The surface this nanobody covers is one face of a mostly helical protein, together with a short loop beside it. The target is a metazoan RNA polymerase Rpb4/RPC9 core domain-containing protein, a relative of small subunits that belong to RNA polymerases II and III. Structures and binding outcomes alike are computed here; nothing has been measured.

Target sequence: MAAKPEAEELQEDATELRFGKDFDTADALLVSEVKMLLEHRKAQHESQDDDQDLSEVFTKTLDYCQTFSKYNSRETISAIRGALQKHKLHKFEVACLANLAPADADEAKTLLPSLQGRFDDLELNELLDDIRTHMNYQY
Starting nanobody sequence: QVQLVESGGGLVQPGGRLRLSCAASGFPFYLYNMQWYRQSPGTERELVAAIRLFTGSTDYGDSVKGRFTISRDNAKTTVYLEMNSLKPEDTATYYCSADVLGDNYWGRGTQVTVSS

Co-folded model of the target and the binder:
């Protein structure tokens, strides 16, 4: 893992947790959180107008989030974020771990190479167990 | 009907402390980013502090970093601003704001005056 030249500072590299300035200043949201926001926006729209002004992109994005959302309530989502905050994770890693819910440390490190060398398997399996527990006991 | 009601403003000596509160109602508070803005006569309204939905990440204006702390209590639907080491230049009307996806709500403001 060599030091980067100046030109590499302009390129994104998720394995090194390097992102552009726009991402560095933004939050990384879970699919379940985006679902909640889009459902709220849809409910506001329906209370005033019949589905007019909802774009195709909005509708497809909501459909994706509804299909792949793993967490059903704000309480579950808050608990997931609280559990992950106990660890030194980048916001990209938090969102990916919560969204993907890997089965074990080996799968987590395969899906997120940025984790390699930073966590031992005991710590990773503990955080993954926390995610799994909240997911399985949600209301 | 949406309401954001600020309180806790007042007159305080330089170096003093104040705690502002903003009680929110009429919208799903936990789905909104919350901010404090301030405005002095003859100036533009400026961001003081922000706290994001879900993550709780915070951001501060350069002139207040290290002195002010924003927090939120979703159960009480209230956002707070702890102001320490107050300076005369902190004198302004402080406004509570809520936003998500282009929706914006504003309070009526509370006056903070830092003077001997």
């Amino acid at each position: 893992m060599a030091a980067k030249p100046e030109a590499e500072e302009l390129q994104e590299d998720a394995t090194e947790l390097r992102f552009g300035k726009d991402f560095d200043t933004a939050d990384a949201l879970l699919v379940s959180e985006v679902k909640m926001l889009l459902e709220h926006r849809k409910a506001q729209h329906e209370s005033q107008d019949d589905d007019q002004d909802l774009s195709e992109v909005f509708t497809k994005t909501l459909d994706y989030c509804q299909t792949f959302s793993k967490y059903n309530s704000r309480e579950t989502i808050s608990a997931i974020r609280g559990a992950l905050q106990k660890h030194k994770l980048h916001k990209f890693e938090v969102a990916c771990l919560a969204n993907l819910a890997p089965a074990d440390a080996d799968e987590a490190k395969t899906l997120l190479p940025s984790l390699q060398g930073r966590f031992d398997d005991l710590e990773l399996n503990e955080l993954l167990d926390d995610i799994r527990t909240h997911m399985n006991y949600q209301y | 009907q949406v309401q954001l009601v600020e309180s806790g403003g007042g007159l305080v000596q330089p170096g003093g402390r104040l705690r502002l509160s903003c009680a929110a109602s009429g919208f799903p508070f936990y789905l909104y980013n919350m901010q404090w803005y301030r405005q002095s006569p003859g100036t533009e309204r400026e961001l003081v502090a922000a706290i994001r939905l879900f993550t709780g990440s915070t951001d501060y204006g350069d002139s207040v970093k290290g002195r002010f702390t924003i927090s939120r209590d979703n159960a009480k639907t209230t956002v707070y601003l702890e102001m320490n080491s107050l300076k005369p230049e902190d004198t302004a009307t402080y406004y509570c704001s809520a936003d998500v996806l282009g929706d914006n709500y504003w309070g009526r403001g509370t006056q903070v005056t830092v003077s001997s």

Residues are numbered sequentially along each chain, so the nanobody numbers do not follow an antibody scheme. On the target, Glu33, Met36, Leu37, His40, Arg41 and Gln44 recur at a spacing that suits one face of a helix. Arg74 lies on another helical stretch, and Asp27 and Leu29 sit in a loop. The patch is therefore greasy in the middle, with charged and polar groups around it.

In the starting model, the nanobody's first binding loop (CDR1) places Pro28, Tyr30, Leu31 and Tyr32 over Met36, Leu37, His40 and Arg74, with Tyr32 also hydrogen-bonding to His40 and Gln44. In CDR2, Leu53 and Phe54 cover the greasy center, while Arg52, Thr55 and Ser57 gather around target Asp27, Arg52 through a salt bridge. In CDR3, Leu101 and Asp103 meet target Arg41, and Asp103 also hydrogen-bonds to Gln44. This design is the first "current lead".

The first step makes two replacements, Leu53Pro in CDR2 and Val100Phe in CDR3. Looking at the pair, the predicted binding verdict is favorable, and the double variant becomes the current lead. Leu53 rests on target Leu37, whereas Pro53 only grazes Asp27. Val100 makes slight contact with Leu37, whereas Phe100 lies against Leu37, His40, Arg41 and Gln44. The broad aromatic side chain probably more than repays the contact lost at 53, but the two changes arrive together and their effects cannot be separated here.

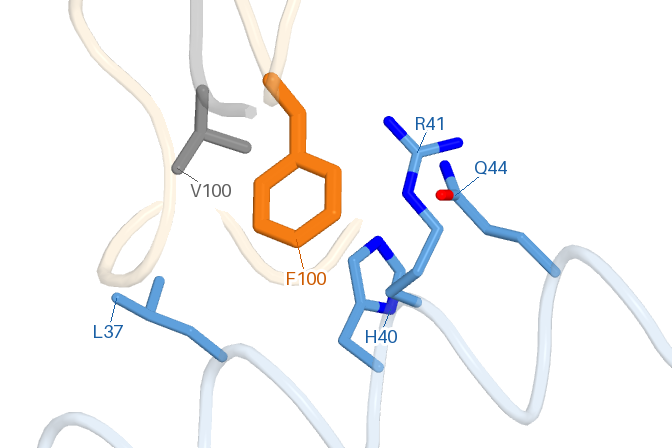
Val100Phe in the nanobody, with target residues Leu37, His40, Arg41 and Gln44; the old side chain is gray, the new one orange and the target's residues blue. Only one of the repeated predictions is pictured each time, with dashes for its possible hydrogen bonds; the text goes by what most predictions agree on, which may be fewer bonds.

The next step is Phe54Leu, in CDR2. In this variant, recognition of the target is predicted to be far poorer, so the current lead stays. Phe54 covers Leu29, Glu33, Met36 and Leu37. In the new model the nanobody shifts, and Leu54 sits by Asp27 instead, with its backbone hydrogen-bonded to that residue. Leu31 loses Met36 and His40 but gains Glu33; Tyr32 gives up its hydrogen bond to His40 and leans on Leu37; nanobody Phe27 now reaches His40. Leucine is greasy too, but it is smaller and has no ring, which may leave the center too thinly covered to hold the original pose.

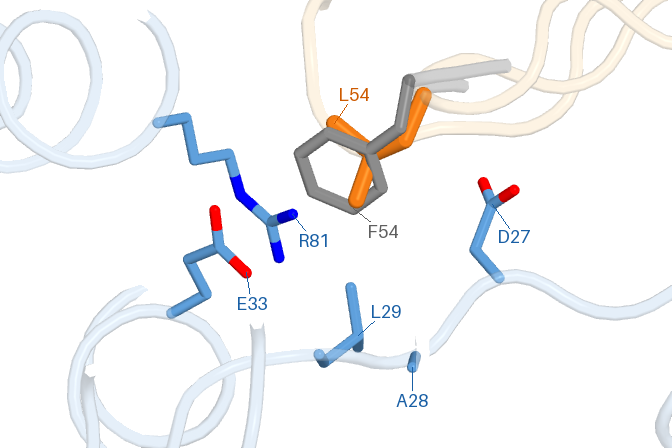
Phe54Leu, with the old nanobody laid onto the new pose and target residues Asp27, Ala28, Leu29, Glu33 and Arg81 drawn.

This step combines Leu31Thr in CDR1 with Phe54Tyr in CDR2. The bond with the target is predicted to be much weaker than in the current lead, which is kept. Leu31 nestles against Met36, Leu37 and His40, and Phe54 covers the neighboring greasy ground. The model cannot place the variant reliably, so its new contacts cannot be read. Both replacements add a hydroxyl group to a largely greasy area, a plausible cost, though the pair does not show which change matters more.

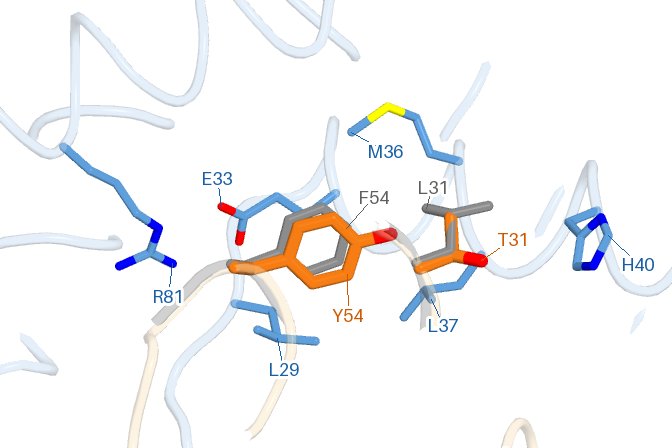
Leu31Thr and Phe54Tyr, with the variant laid onto the earlier design's pose and target residues Leu29, Glu33, Met36, Leu37, His40 and Arg81 drawn.

Now comes Arg52Gln, in CDR2. With the current lead as the point of comparison, the predicted outcome is a large loss, and the lead is unchanged. Arg52 lies against Asp27 and forms a salt bridge with it. Glutamine is polar but uncharged, so it cannot form that salt bridge. Losing the charge pairing is the likeliest reason, although no dependable pose exists to show what Gln52 does instead.

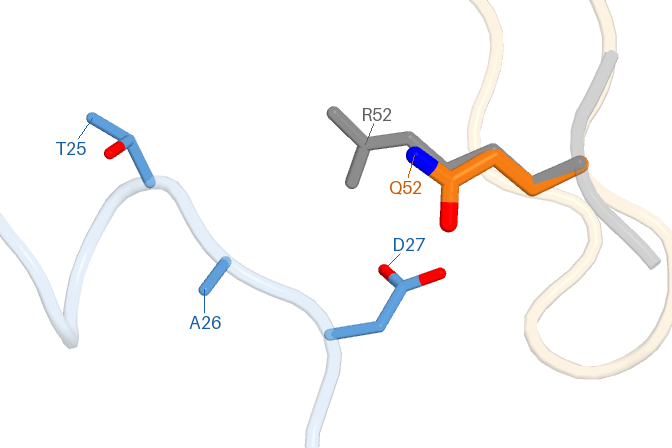
Arg52Gln, with the variant laid onto the earlier design's pose and target residues Thr25, Ala26 and Asp27 drawn.

In CDR1, the next replacement is Tyr30Arg. The predicted binding verdict is strongly unfavorable, and the current lead remains in place. Tyr30 packs against Met36 and Arg74. Arginine removes the aromatic ring and brings a positive charge toward a target residue that is already positive, so repulsion may contribute. The variant's own placement is too uncertain to confirm this.

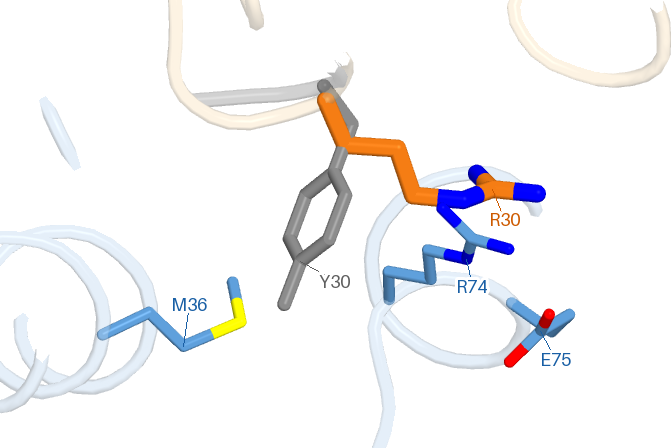
Tyr30Arg, with the variant laid onto the earlier design's pose and target residues Met36, Arg74 and Glu75 drawn.

The step after that is Asn104Arg, in CDR3. Recognition of the target is predicted to be intact, about the same as before, so the current lead is not replaced. Neither Asn104 nor Arg104 keeps a steady contact with the target. Even a long, charged side chain changes little here, which fits a position outside the modelled interface.

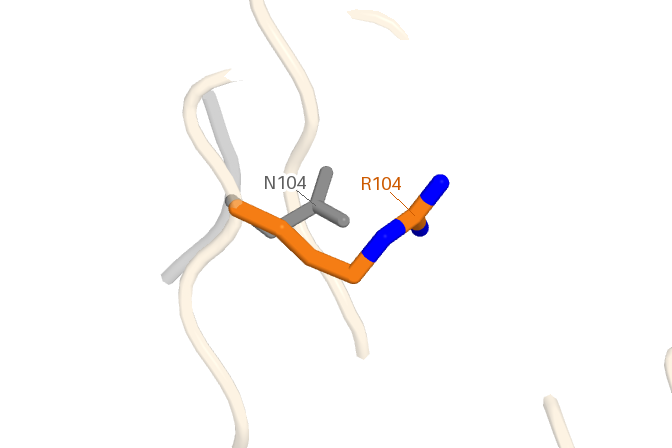
Asn104Arg, at a position where no target residue is close enough to be drawn.

Two replacements follow together: Pro53Ile in CDR2 and Phe100Trp in CDR3. The predicted bond with the target is much weaker than in the current lead, which carries on. Ile53 regains packing on Leu37, where Pro53 only skims Asp27. Trp100 still lies on Leu37, His40 and Arg41 but no longer reaches Gln44, and neighboring Leu101 loses Arg41. The larger tryptophan may crowd its surroundings, but this pair cannot assign the loss to either position.

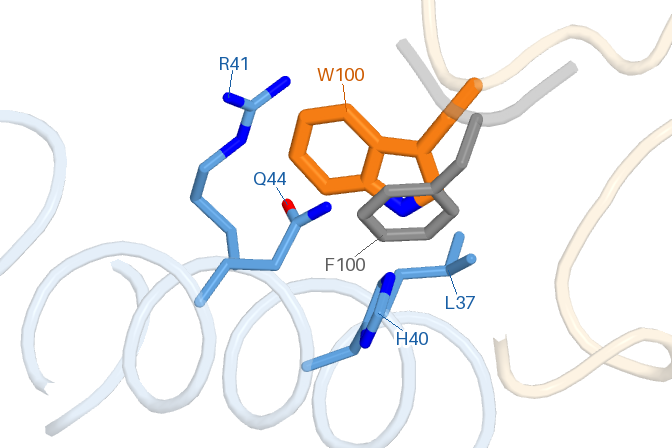
Phe100Trp, with target residues Leu37, His40, Arg41 and Gln44.

Leu31Phe, in CDR1, is the next step. Set against the current lead, the predicted outcome is a large loss, and the lead holds. Leu31 touches Met36, Leu37 and His40. Phenylalanine is also greasy, so polarity is not the problem; its bulkier ring may simply not fit where leucine does. The model gives no trustworthy pose to test that idea.

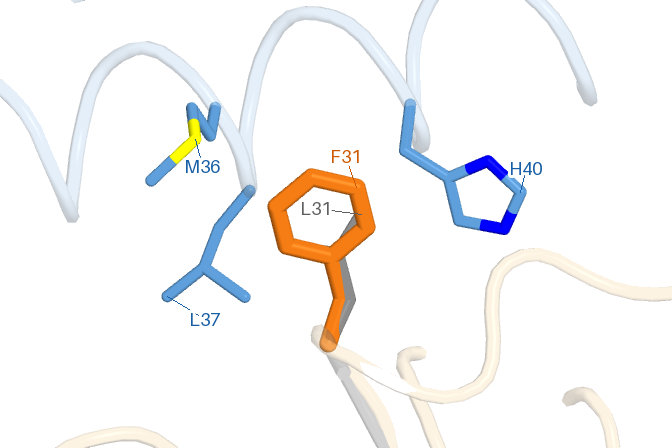
Leu31Phe, with the variant laid onto the earlier design's pose and target residues Met36, Leu37 and His40 drawn.

The next replacement is Gly56Tyr, in CDR2. Its predicted binding verdict is favorable, and the variant becomes the current lead. Yet neither Gly56 nor Tyr56 makes a steady contact with the target, so the contacts do not explain the gain. Any benefit may be indirect, for instance through the loop's own shape, but that remains a guess.

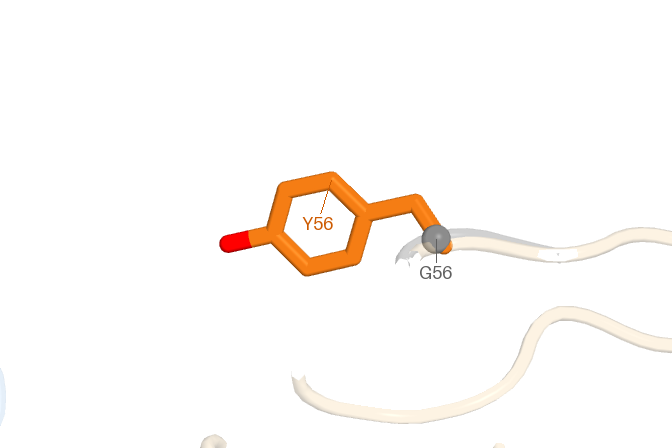
Gly56Tyr, at a position where no target residue is close enough to be drawn.

From this new lead, the step is Thr55Ser, also in CDR2. Recognition of the target is predicted to be poorer, so Thr55 stays. Thr55 both hydrogen-bonds to Asp27 and packs against it; Ser55 keeps only the hydrogen bond. Serine lacks threonine's methyl group, and the lost packing is a reasonable explanation.

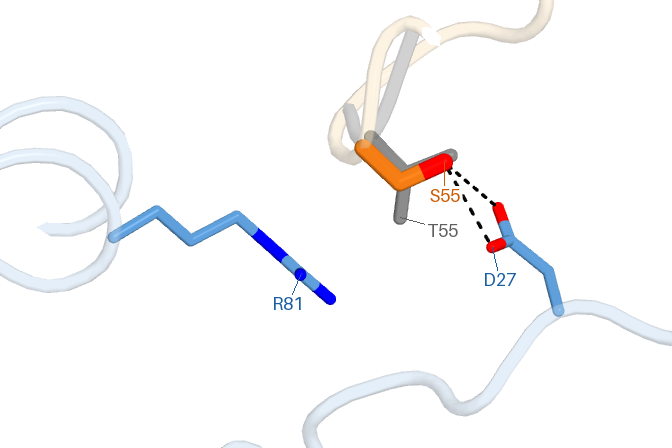
Thr55Ser, with target residues Asp27 and Arg81.

Position 54 returns with Phe54Val. The bond with the target is predicted to be far weaker than in the current lead, which is retained. In this lead, Phe54 packs on Glu33, Met36 and Leu37. Valine is greasy but much smaller and not aromatic, so it probably covers too little of that surface. Its pose is unreliable, so the replacement contacts stay unknown.

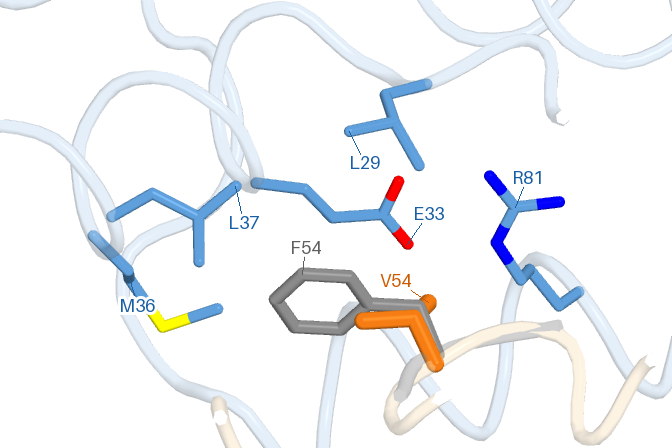
Phe54Val, with the variant laid onto the earlier design's pose and target residues Leu29, Glu33, Met36, Leu37 and Arg81 drawn.

The following step pairs Tyr56Gly in CDR2, which restores the starting residue, with Asn104Thr in CDR3. Measured against the current lead, the predicted outcome is a loss, and Tyr56 and Asn104 are kept. None of the old or new side chains holds a steady target contact, so the interface offers no direct reason. The result agrees with the earlier gain from Tyr56, but Thr104 changes at the same time and could share the blame.

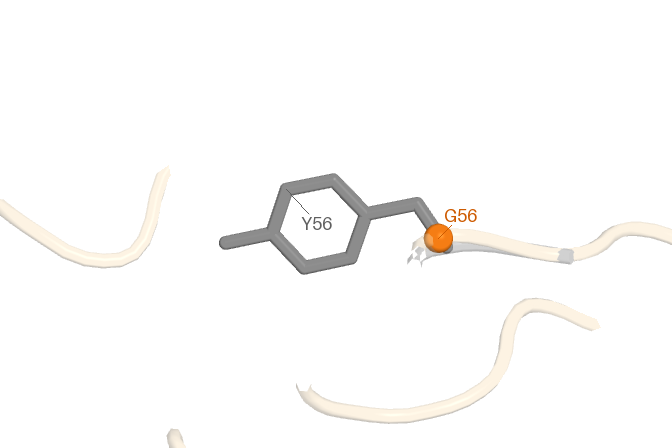
Tyr56Gly, at a position where no target residue is close enough to be drawn.

Leu31Phe is then tried again, this time on the lead that carries Tyr56. The predicted binding verdict is strongly unfavorable, and Leu31 remains. The lead's contacts with Met36, Leu37 and His40 are the same as before, and again the variant has no dependable pose. Tyr56 evidently does not make the larger ring acceptable in the model.

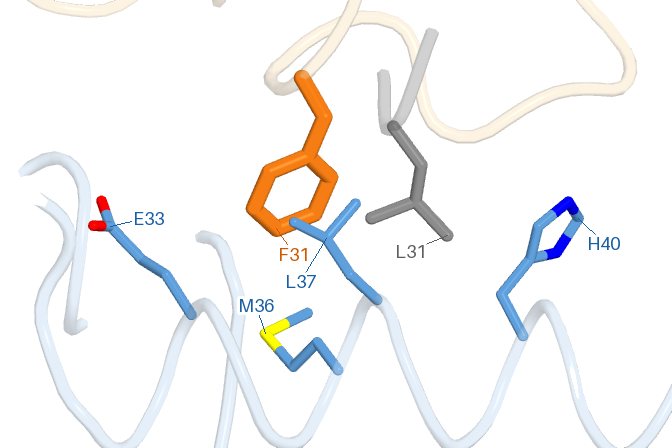
Leu31Phe, with target residues Glu33, Met36, Leu37 and His40.

Next, Tyr30Leu in CDR1 is combined with Phe100Ile in CDR3. Recognition of the target is predicted to be much poorer, and the current lead survives. Tyr30 covers Met36 and Arg74, while Phe100 spans Leu37, His40, Arg41 and Gln44. Both replacements stay greasy but give up an aromatic ring, which may cost contact area. With no firm pose and two changes at once, their shares cannot be divided.

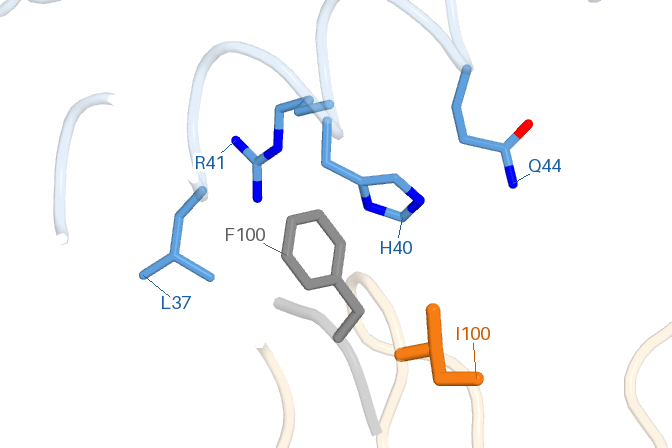
Phe100Ile, with target residues Leu37, His40, Arg41 and Gln44.

Phe100Pro tests the CDR3 position alone. The predicted bond with the target is weaker than in the current lead, so Phe100 stays. The four-residue contact shrinks to a light touch on Gln44. Proline is small and has no aromatic ring, so the lost coverage is a likely cause.

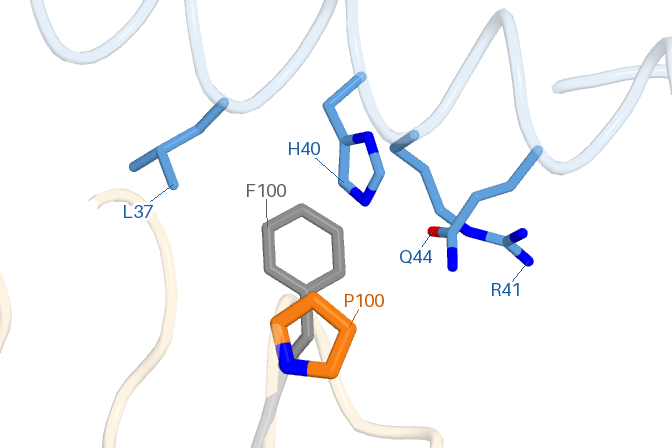
Phe100Pro, with target residues Leu37, His40, Arg41 and Gln44.

The last step joins Phe100Asn and Leu101Tyr, both in CDR3. With the current lead as reference, the predicted outcome is a loss, and neither replacement is carried forward. Asn100 trades Phe100's broad packing for a hydrogen bond to His40. Tyr101 makes no steady contact, whereas Leu101 packs on Arg41. Asp103 gains a hydrogen bond to Gln44, but the new polar links apparently do not make up for the lost packing. The two replacements' effects remain entangled.

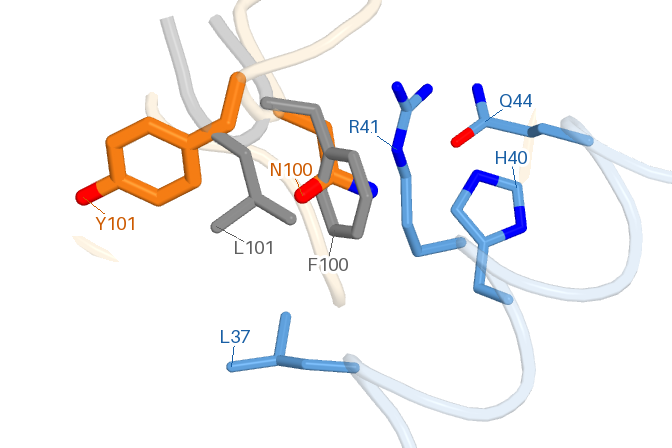
Phe100Asn and Leu101Tyr, with target residues Leu37, His40, Arg41 and Gln44.

The best design overall is therefore the lead carrying Leu53Pro, Val100Phe and Gly56Tyr, and it is predicted to bind far better than the starting nanobody.

Final nanobody sequence: QVQLVESGGGLVQPGGRLRLSCAASGFPFYLYNMQWYRQSPGTERELVAAIRPFTYSTDYGDSVKGRFTISRDNAKTTVYLEMNSLKPEDTATYYCSADFLGDNYWGRGTQVTVSS

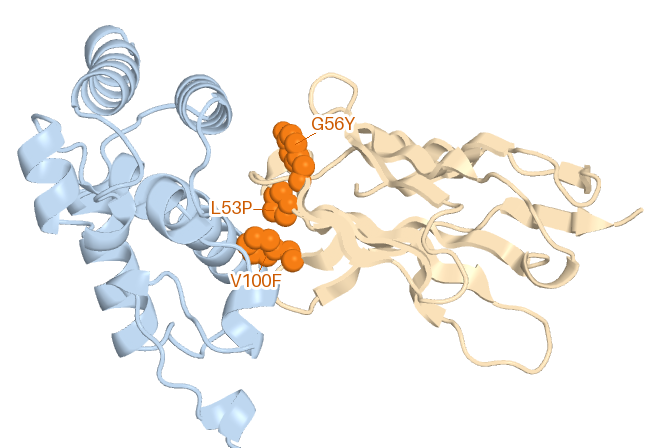
The whole final complex, with the target pale blue, the nanobody pale orange and the side chains that differ from the start shown as orange spheres.

What the predictions favor is a greasy, well-fitted center with a charged anchor at its edge. Position 54 wants phenylalanine over Glu33, Met36 and Leu37: leucine and valine each fare far worse alone, and tyrosine does so alongside Leu31Thr. Position 31 wants leucine against Met36, Leu37 and His40. Phenylalanine fails there twice, and threonine fails in a pair. Position 30 favors tyrosine beside Met36 and Arg74; arginine is a poor choice, and leucine is doubtful because it is tried only with Phe100Ile.

Around Asp27, position 52 needs a positive charge, which glutamine lacks, and position 55 prefers threonine, which adds packing to its hydrogen bond. At position 100, phenylalanine suits Leu37, His40, Arg41 and Gln44. Proline alone is worse, while the losses with tryptophan, isoleucine and asparagine all come in pairs. Tyrosine at 56 is favored without a visible contact to explain it, and position 104 tolerates arginine. The main things to avoid are shrinking the aromatic side chains at 54 and 100, enlarging Leu31, and giving up the charge that meets Asp27.